# A minibinder against centrosomal protein 97, edit by edit

The starting design is a 63-residue minibinder that pairs its first strand with a strand of centrosomal protein 97 and rests a helix across the neighboring strands and loops. All structures and outcomes here are computed predictions, with no experimental check.

Target sequence: MAVARVDGALAPGEGSVVNWSGQGLQKLGANLPCDADVHTLILDKNQIIKLENLEKCKQLIQLSVANNRLVRMMGVAKLTQLRVLNLPHNSIGCMEGLKDLVHLEWLNLAGNNLKTMEQINSCSALQHLDLSDNNIPQIGDVSKLTALKMLFSVLSIT

Starting design: MKKKFHFRYKGKHEEEIKVGKHLVNPKEVSKIKNENYTEEELEELGRKLYEIRKKEFEEEYRQ

Folding the sequences together gives this model.
Amino acid sequence: MAVARVDGALAPGEGSVVNWSGQGLQKLGANLPCDADVHTLILDKNQIIKLENLEKCKQLIQLSVANNRLVRMMGVAKLTQLRVLNLPHNSIGCMEGLKDLVHLEWLNLAGNNLKTMEQINSCSALQHLDLSDNNIPQIGDVSKLTALKMLFSVLSIT
Amino acid sequence: MKKKFHFRYKGKHEEEIKVGKHLVNPKEVSKIKNENYTEEELEELGRKLYEIRKKEFEEEYRQ
Repeated sequence: MAVARVDGALAPGEGSVVNWSGQGLQKLGANLPCDADVHTLILDKNQIIKLENLEKCKQLIQLSVANNRLVRMMGVAKLTQLRVLNLPHNSIGCMEGLKDLVHLEWLNLAGNNLKTMEQINSCSALQHLDLSDNNIPQIGDVSKLTALKMLFSVLSIT
Repeated sequence: MKKKFHFRYKGKHEEEIKVGKHLVNPKEVSKIKNENYTEEELEELGRKLYEIRKKEFEEEYRQ
């Protein structure tokens, strides 16, 4: 289950880990196993098309939804305690829902359909940003991301 | 379709990174010229930098 640059949970955290990778999920139903003690949720390698029912998981520190079929990421907007957001290899078309994620330290959006870098300036704690394998022609100004220690980008030149 | 790789690294790792026959200084990774590397070498460099940063990130959380 190791995937280069598409890791699930990156750091040991407080609370329990729920790993539902590879379960053939197409939807995140109301039975999502999120209680107050769940800090890490791993949904890698499913067929999820929409991030829904996550509002009850407000305590999440780490969320991984690698290798799914997401086209929007707005469903993460209420997860304001997130430190790790791992969404590589989806079909996400724009960066959204990041405005209130002020504790975010690790953001992986590699292998999506992004066309611009946007909405990242409020993530002042961000240390790792991966925007590789998208359609972003130019990486924007990252000077306000003073905690940034690693940036990956791969630009397509046609 | 051609790709242009861009890396920035400001972590604590100082040991040179072996990529194919190249030795890359992590402190200078943002200055590498893509034309001096194959696409496969640039992908390998990206994978190695990722693992370095991941280990640093995990260690920071344990303290």

Binder residues 2 to 10 run antiparallel to target residues 149 to 157, joined by backbone hydrogen bonds. The binder helix covers target Trp106, Met150 and Phe152, and its far end reaches target Leu10, Ala11 and Arg83.

Each trial edits the parent sequence, meaning the best design so far, and only improvements are carried forward. Residues belong to the binder unless introduced as the target's.

## Trial 1: p.Phe7Met

Q: Phe7, on the strand, lies against target Phe152. What does methionine do here?

A: The modelled interface improves greatly, and the edit is kept. Met7 touches the same residue, while Tyr61 gains contact with target Ile61. A flexible chain may fit better than a rigid ring, though the contacts hardly explain so large a gain.

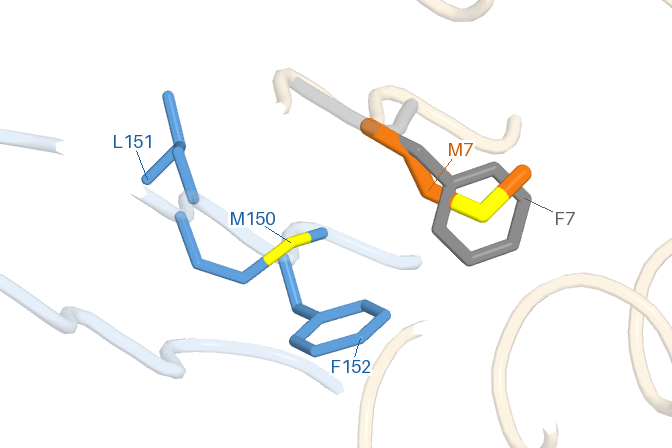
The p.Phe7Met edit, old side chain gray and new orange, with target Met150, Leu151 and Phe152 in blue. Throughout, dashed lines are the polar contacts of just the one model drawn; the text counts only contacts that most of the models share.

## Trial 2: p.Lys2His + p.Phe57Val

Q: Loop residue Lys2 shares a backbone hydrogen bond with target Ile157, and helix residue Phe57 nestles among target Leu10, Val84, Glu105 and Trp106. How do histidine and valine fare?

A: Predicted binding is sharply reduced, and the binder cannot be placed reliably. Valine may be too small for the ring's space, but neither edit is tested alone.

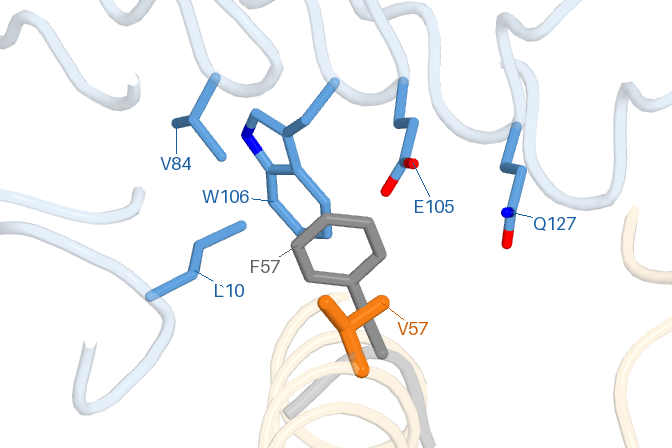
The p.Phe57Val edit with target Leu10, Val84, Glu105, Trp106 and Gln127.

## Trial 3: p.Lys4Glu + p.Lys54Glu

Q: Strand residue Lys4 pairs with target Leu155 and touches target Ile157, while helix residue Lys54 meets target Leu10. What if both charges are reversed?

A: The variant is inferior by the score. Glu4 keeps the strand contacts, Glu54 shifts to target Trp106, and Leu49 leaves target Phe152. An acid at 54 may sit poorly near target Asp7, although either edit could be responsible.

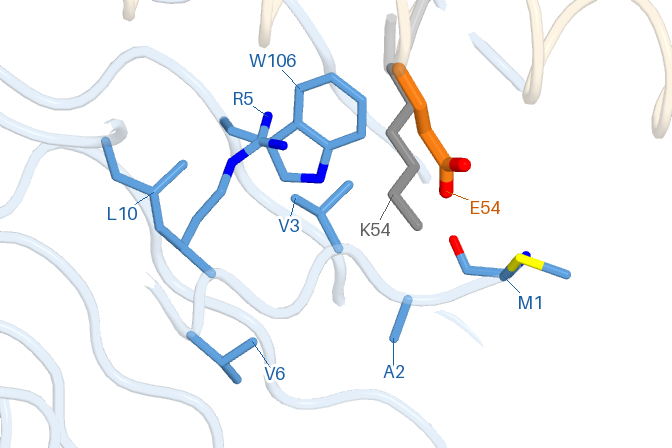
The p.Lys54Glu edit with target Val3, Arg5, Val6, Leu10 and Trp106.

## Trial 4: p.Tyr61Asp

Q: Near the helix end, Tyr61 touches target Ala11, Gly13, Ile61 and Arg83. How does aspartate compare?

A: The modelled interface deteriorates badly. Asp61 forms a salt bridge with target Arg83 but lies close to target Glu105. Repulsion and lost ring packing probably outweigh the bridge.

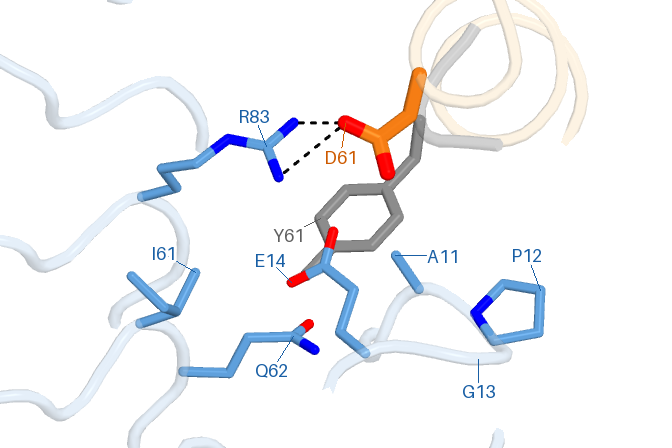
The p.Tyr61Asp edit with target Ala11, Gly13, Ile61 and Arg83.

## Trial 5: p.Glu60Met + p.Tyr61Asn

Q: Glu60 forms a salt bridge with target Lys149, and neighboring Tyr61 leans on the patch around target Arg83. What follows from methionine and asparagine?

A: This variant is predicted to bind more weakly. Met60 only grazes target Gln127, and Asn61 hydrogen-bonds to target Arg83. Losing the bridge, the ring's packing or both may account for it.

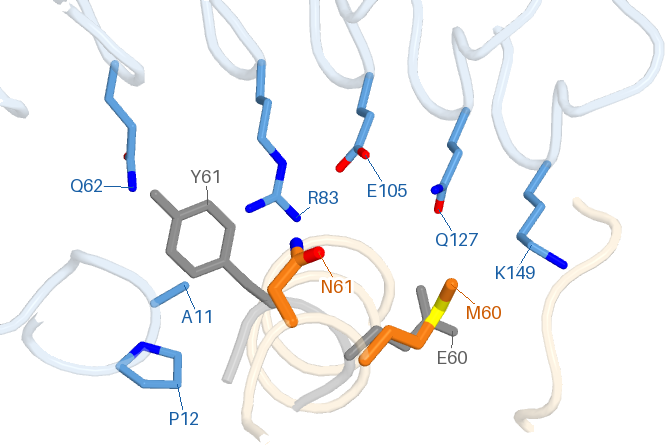
The p.Glu60Met + p.Tyr61Asn edits with target Ala11, Arg83, Gln127 and Lys149.

## Trial 6: p.Leu49Phe

Q: Helix residue Leu49 rests on target Met150 and Phe152. What does an aromatic ring change?

A: Predicted binding is essentially unchanged, so leucine stays. Phe49 retains only target Met150, which Met7 now also touches. The small gains and losses plausibly cancel.

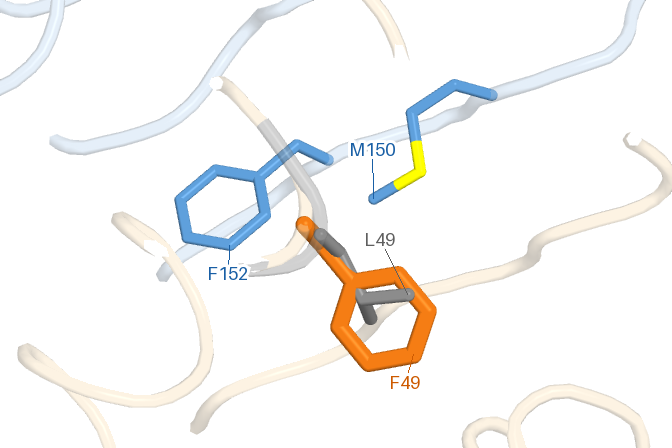
The p.Leu49Phe edit with target Met150 and Phe152.

## Trial 7: p.Lys54Gly

Q: Lys54 lies against target Leu10. What happens with glycine?

A: The edit is expected to hurt severely. Gly54 scarcely reaches target Trp106, and Phe57 loses target Leu10. Glycine removes the side chain's packing and probably loosens the helix too.

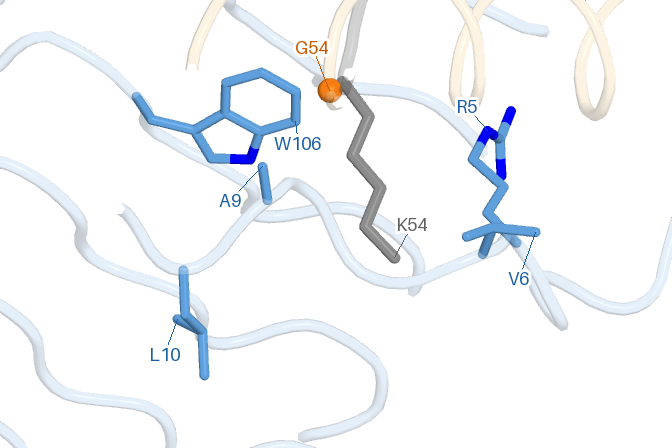
The p.Lys54Gly edit with target Leu10 and Trp106.

## Trial 8: p.Arg53Pro

Q: From the helix, Arg53 hydrogen-bonds to target Gln127 and touches target Trp106, Lys149 and Met150. How does proline fare?

A: It is far inferior by the score, and no dependable bound arrangement emerges. Proline lacks both arginine's reach and a backbone hydrogen-bond donor, so it likely disrupts contacts and helix together.

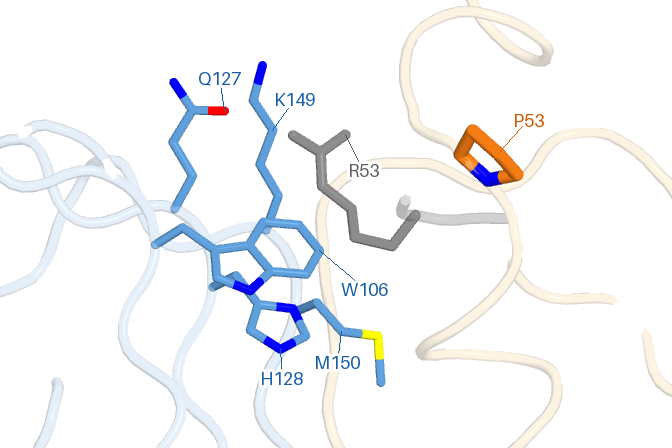
The p.Arg53Pro edit, laid onto the earlier design's pose, with target Trp106, Gln127, Lys149 and Met150.

## Trial 9: p.Lys2Ile + p.Lys10Asp

Q: Flanking the strand, Lys2 and Lys10 hydrogen-bond to the backbones of target Ile157 and Lys149, respectively. What do isoleucine and aspartate bring?

A: Predicted binding is reduced. Both backbone bonds persist, and distant Tyr61 loses target Ile61. The contacts offer no clear explanation.

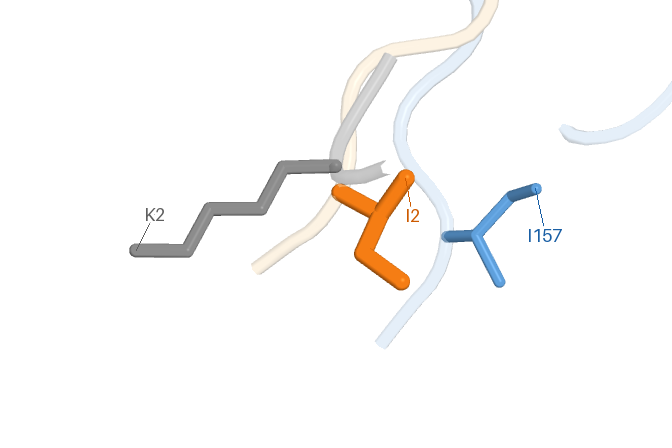
The p.Lys2Ile edit with target Ile157.

## Trial 10: p.Arg8Leu

Q: Strand residue Arg8 pairs with and leans against target Leu151. How does leucine compare?

A: The two are about level by the score, and the parent sequence stands. Leu8 keeps both interactions, suggesting that the charge matters little here.

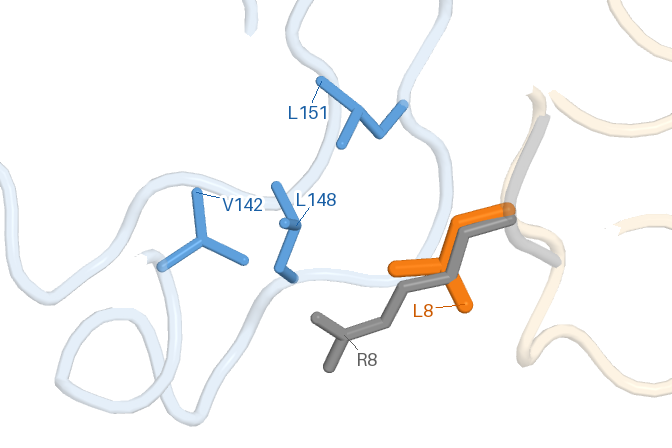
The p.Arg8Leu edit with target Val142, Leu148 and Leu151.

## Trial 11: p.Phe5Ser + p.Tyr50His

Q: Phe5 on the strand covers target Val154, and Tyr50 on the helix meets target Trp106, His128 and Phe152. What if they become serine and histidine?

A: The modelled interface deteriorates steeply, leaving the binder's position uncertain. Smaller, more polar side chains probably give up hydrophobic packing, but their separate effects are unknown.

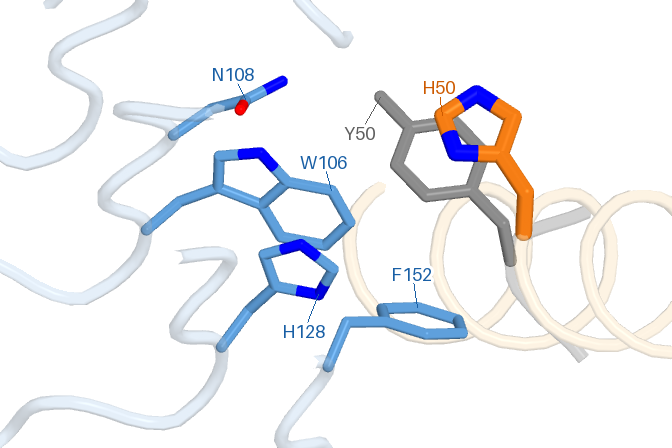
The p.Tyr50His edit, laid onto the earlier design's pose, with target Trp106, His128 and Phe152.

## Trial 12: p.Arg8Leu + p.Phe57Tyr

Q: Arg8 contacts target Leu151, and Phe57 sits among target Leu10, Val84, Glu105 and Trp106. What do leucine and tyrosine do together?

A: The variant is predicted to bind more tightly and becomes the parent sequence. Tyr57 keeps the ring's contacts, reaches target Gln127 and hydrogen-bonds to target Glu105. Since Leu8 alone makes little difference, the added hydroxyl is the likely source of the gain.

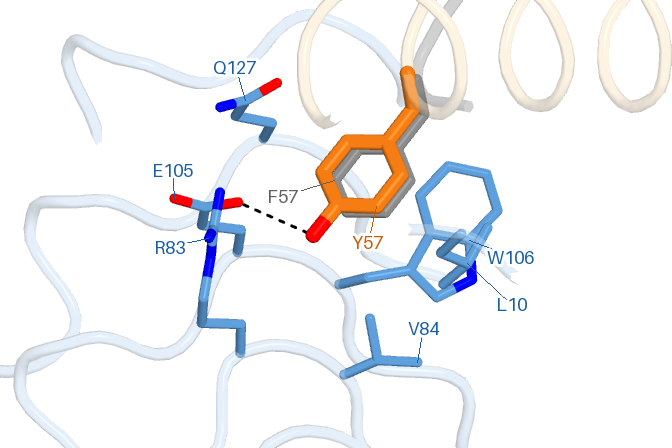
The p.Phe57Tyr edit with target Leu10, Val84, Glu105, Trp106 and Gln127.

## Trial 13: p.Arg47Glu + p.Tyr61Arg

Q: Helix residue Arg47 has no lasting contact with the target, while Tyr61 touches target Ala11, Ile61 and Arg83. How do glutamate and arginine fare?

A: Predicted binding is improved, and both edits carry forward. Arg61 forms a salt bridge with target Glu14 and still meets target Ala11 and Arg83, despite the latter's like charge. Glu47 brushes target Val3 and Arg5, and Lys54 gains target Asp7. Better charge matching at either edited site may explain the result.

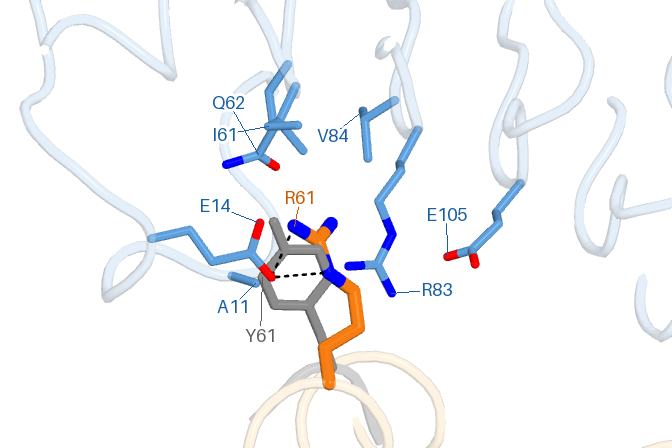
The p.Tyr61Arg edit with target Ala11, Glu14, Ile61 and Arg83.

## Trial 14: p.Met7Leu + p.Arg53Met

Q: Met7 touches target Phe152, while Arg53 bonds to target Gln127 and lies along target Lys149 and Met150. What comes of leucine and methionine?

A: The pair is expected to hurt greatly. Leu7 retains its contact, and Met53 adds target Trp106 but drops the hydrogen bond. Tyr9 loses target Met150 and Tyr50 loses target Phe152, suggesting a wider shift that either edit could cause.

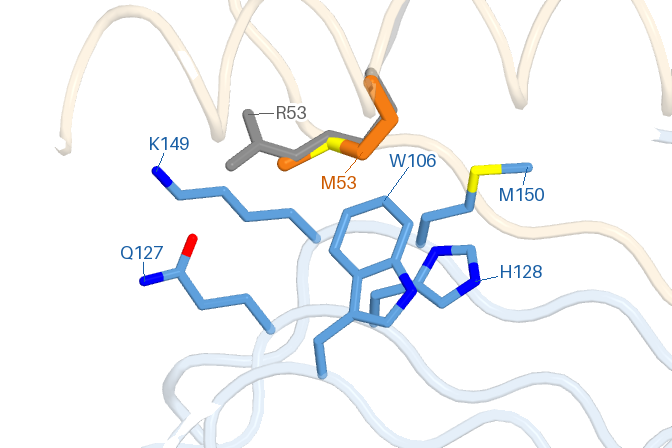
The p.Arg53Met edit with target Trp106, Gln127, Lys149 and Met150.

## Trial 15: p.Met7Phe

Q: Met7 rests on target Phe152. What does phenylalanine do in the current parent sequence?

A: The modelled interface deteriorates. Phe7 meets the same partner, and a new salt bridge from Glu43 to target Arg5 does not compensate. As in trial 1, methionine seems to fit better, for reasons the contacts leave open.

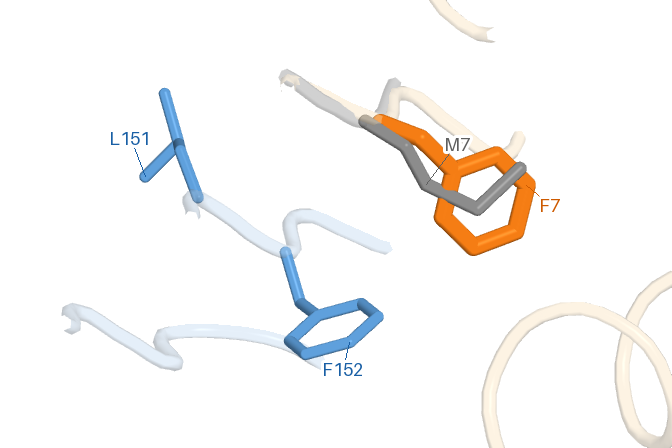
The p.Met7Phe edit with target Leu151 and Phe152.

## Trial 16: p.Lys4Trp + p.Arg53Trp

Q: Lys4 contacts target Leu155 and Ile157, and Arg53 contacts target Gln127, Lys149 and Met150. What if both become tryptophan?

A: Much weaker binding is predicted. Trp4 preserves the strand contacts, while Trp53 spreads onto target Trp106 and His128 but makes no hydrogen bond to target Gln127. Tyr9 and Tyr50 lose the same partners as in trial 14. Bulk may be a poor substitute for arginine's polar tip, though Trp4 could contribute.

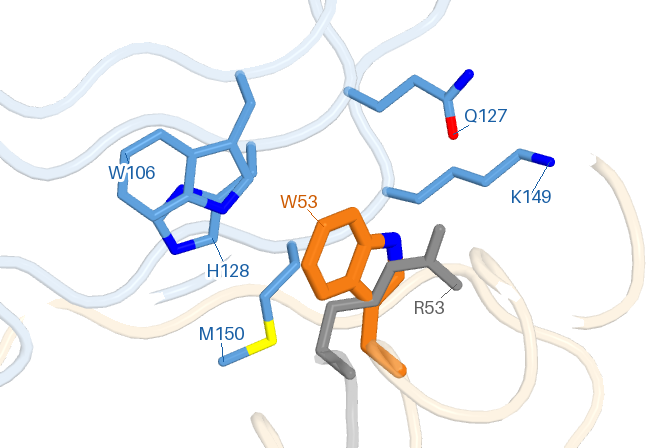
The p.Arg53Trp edit with target Trp106, Gln127, His128, Lys149 and Met150.

## Trial 17: p.Gly46Ser + p.Lys54Val

Q: Helix residue Gly46 skims target Arg5 and Phe152, and Lys54 now forms a salt bridge with target Asp7. How do serine and valine compare?

A: By the score, the pair is inferior. Ser46 settles against target Phe152, and Val54 against target Trp106. The lost bridge and valine's low helix propensity are plausible causes, but an effect of serine cannot be excluded.

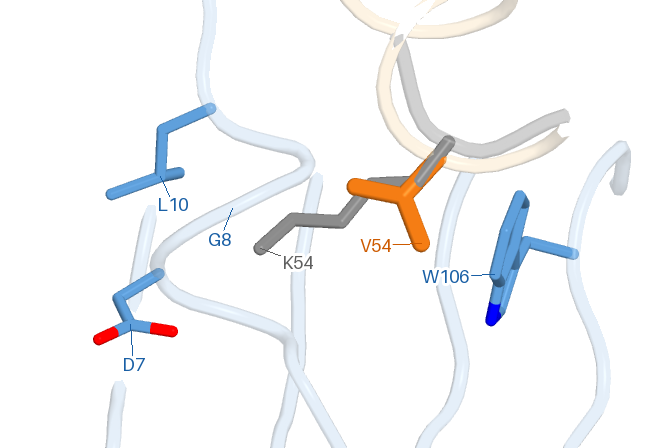
The p.Lys54Val edit with target Asp7, Gly8, Leu10 and Trp106.

## Trial 18: p.Glu43Phe + p.Arg61Tyr

Q: Helix residue Glu43 has no consistent partner, while Arg61 bridges to target Glu14 and touches target Ala11 and Arg83. What do phenylalanine and tyrosine do?

A: Predicted binding is greatly reduced, with no reliable placement of the binder. Tyrosine cannot form the salt bridge, yet earlier designs dock with Tyr61, so Phe43 or the combination may be involved.

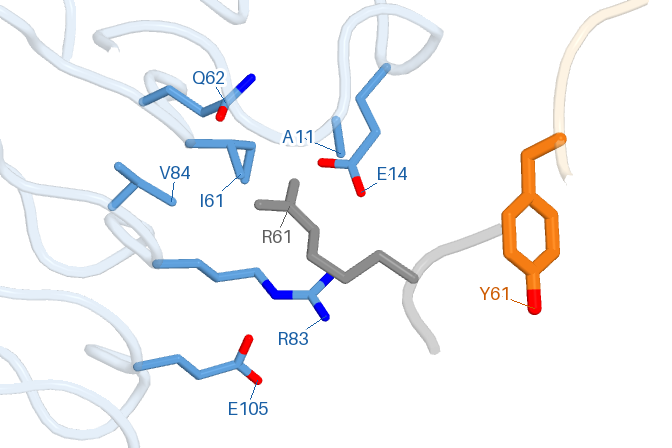
The p.Arg61Tyr edit, laid onto the earlier design's pose, with target Ala11, Glu14 and Arg83.

## Trial 19: p.Glu43Met + p.Arg61Gln

Q: With Glu43 largely free and Arg61 paired with target Glu14, what follows from methionine and glutamine?

A: These edits are expected to hurt. Met43 reaches target Val3, and Gln61 touches target Ala11 and hydrogen-bonds to target Arg83. The missing salt bridge may matter, as may packing lost by Tyr9, Tyr50 and Tyr57, but neither edit is isolated.

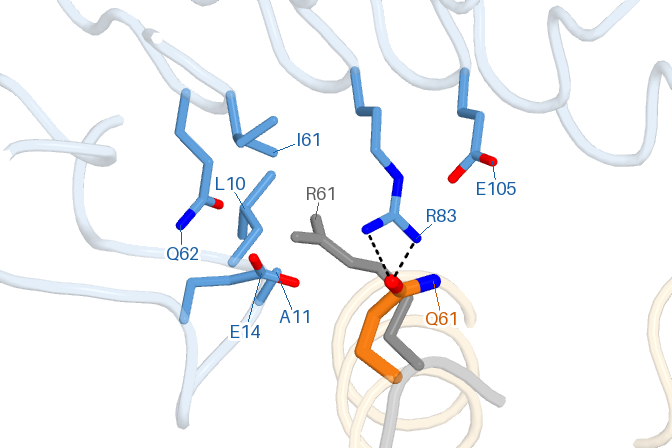
The p.Arg61Gln edit with target Ala11, Glu14 and Arg83.

## The resulting design

The best design is that of trial 13, which differs from the start by p.Phe7Met + p.Arg8Leu + p.Arg47Glu + p.Phe57Tyr + p.Tyr61Arg. It is far superior to the start by the score, and its interface is predicted with confidence.

Final sequence: MKKKFHMLYKGKHEEEIKVGKHLVNPKEVSKIKNENYTEEELEELGEKLYEIRKKEYEEERRQ

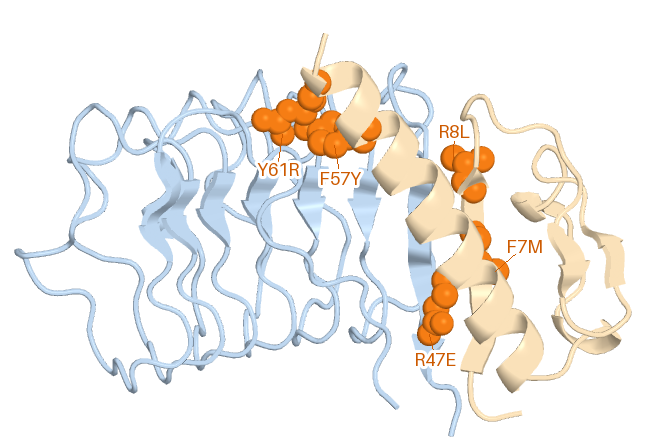
The whole final complex, target pale blue and binder pale orange, with side chains that differ from the start as orange spheres.

## What this target wants from a binder

The predictions favor a strand that pairs with target residues 149 to 157 and lays Phe5, Met7 and Tyr9 on target Val154, Phe152 and Met150. Methionine over phenylalanine at 7 is the best-supported preference. Position 8 accepts arginine or leucine.

On the helix, they favor Tyr50 against the target's aromatic residues, Arg53 bonded to target Gln127, Lys54 reaching target Asp7, and Tyr57 combining ring packing with a bond to target Glu105. Arg61, facing target Glu14, is favored together with Glu47. Position 49 accepts leucine or phenylalanine.

The predictions disfavor proline at 53, glycine at 54 and aspartate at 61. Less certainly, because the evidence comes from paired edits, they also disfavor smaller side chains at 5, 50 and 57, hydrophobic replacements at 53 and 54, an acid at 54, and neutral amides at 61.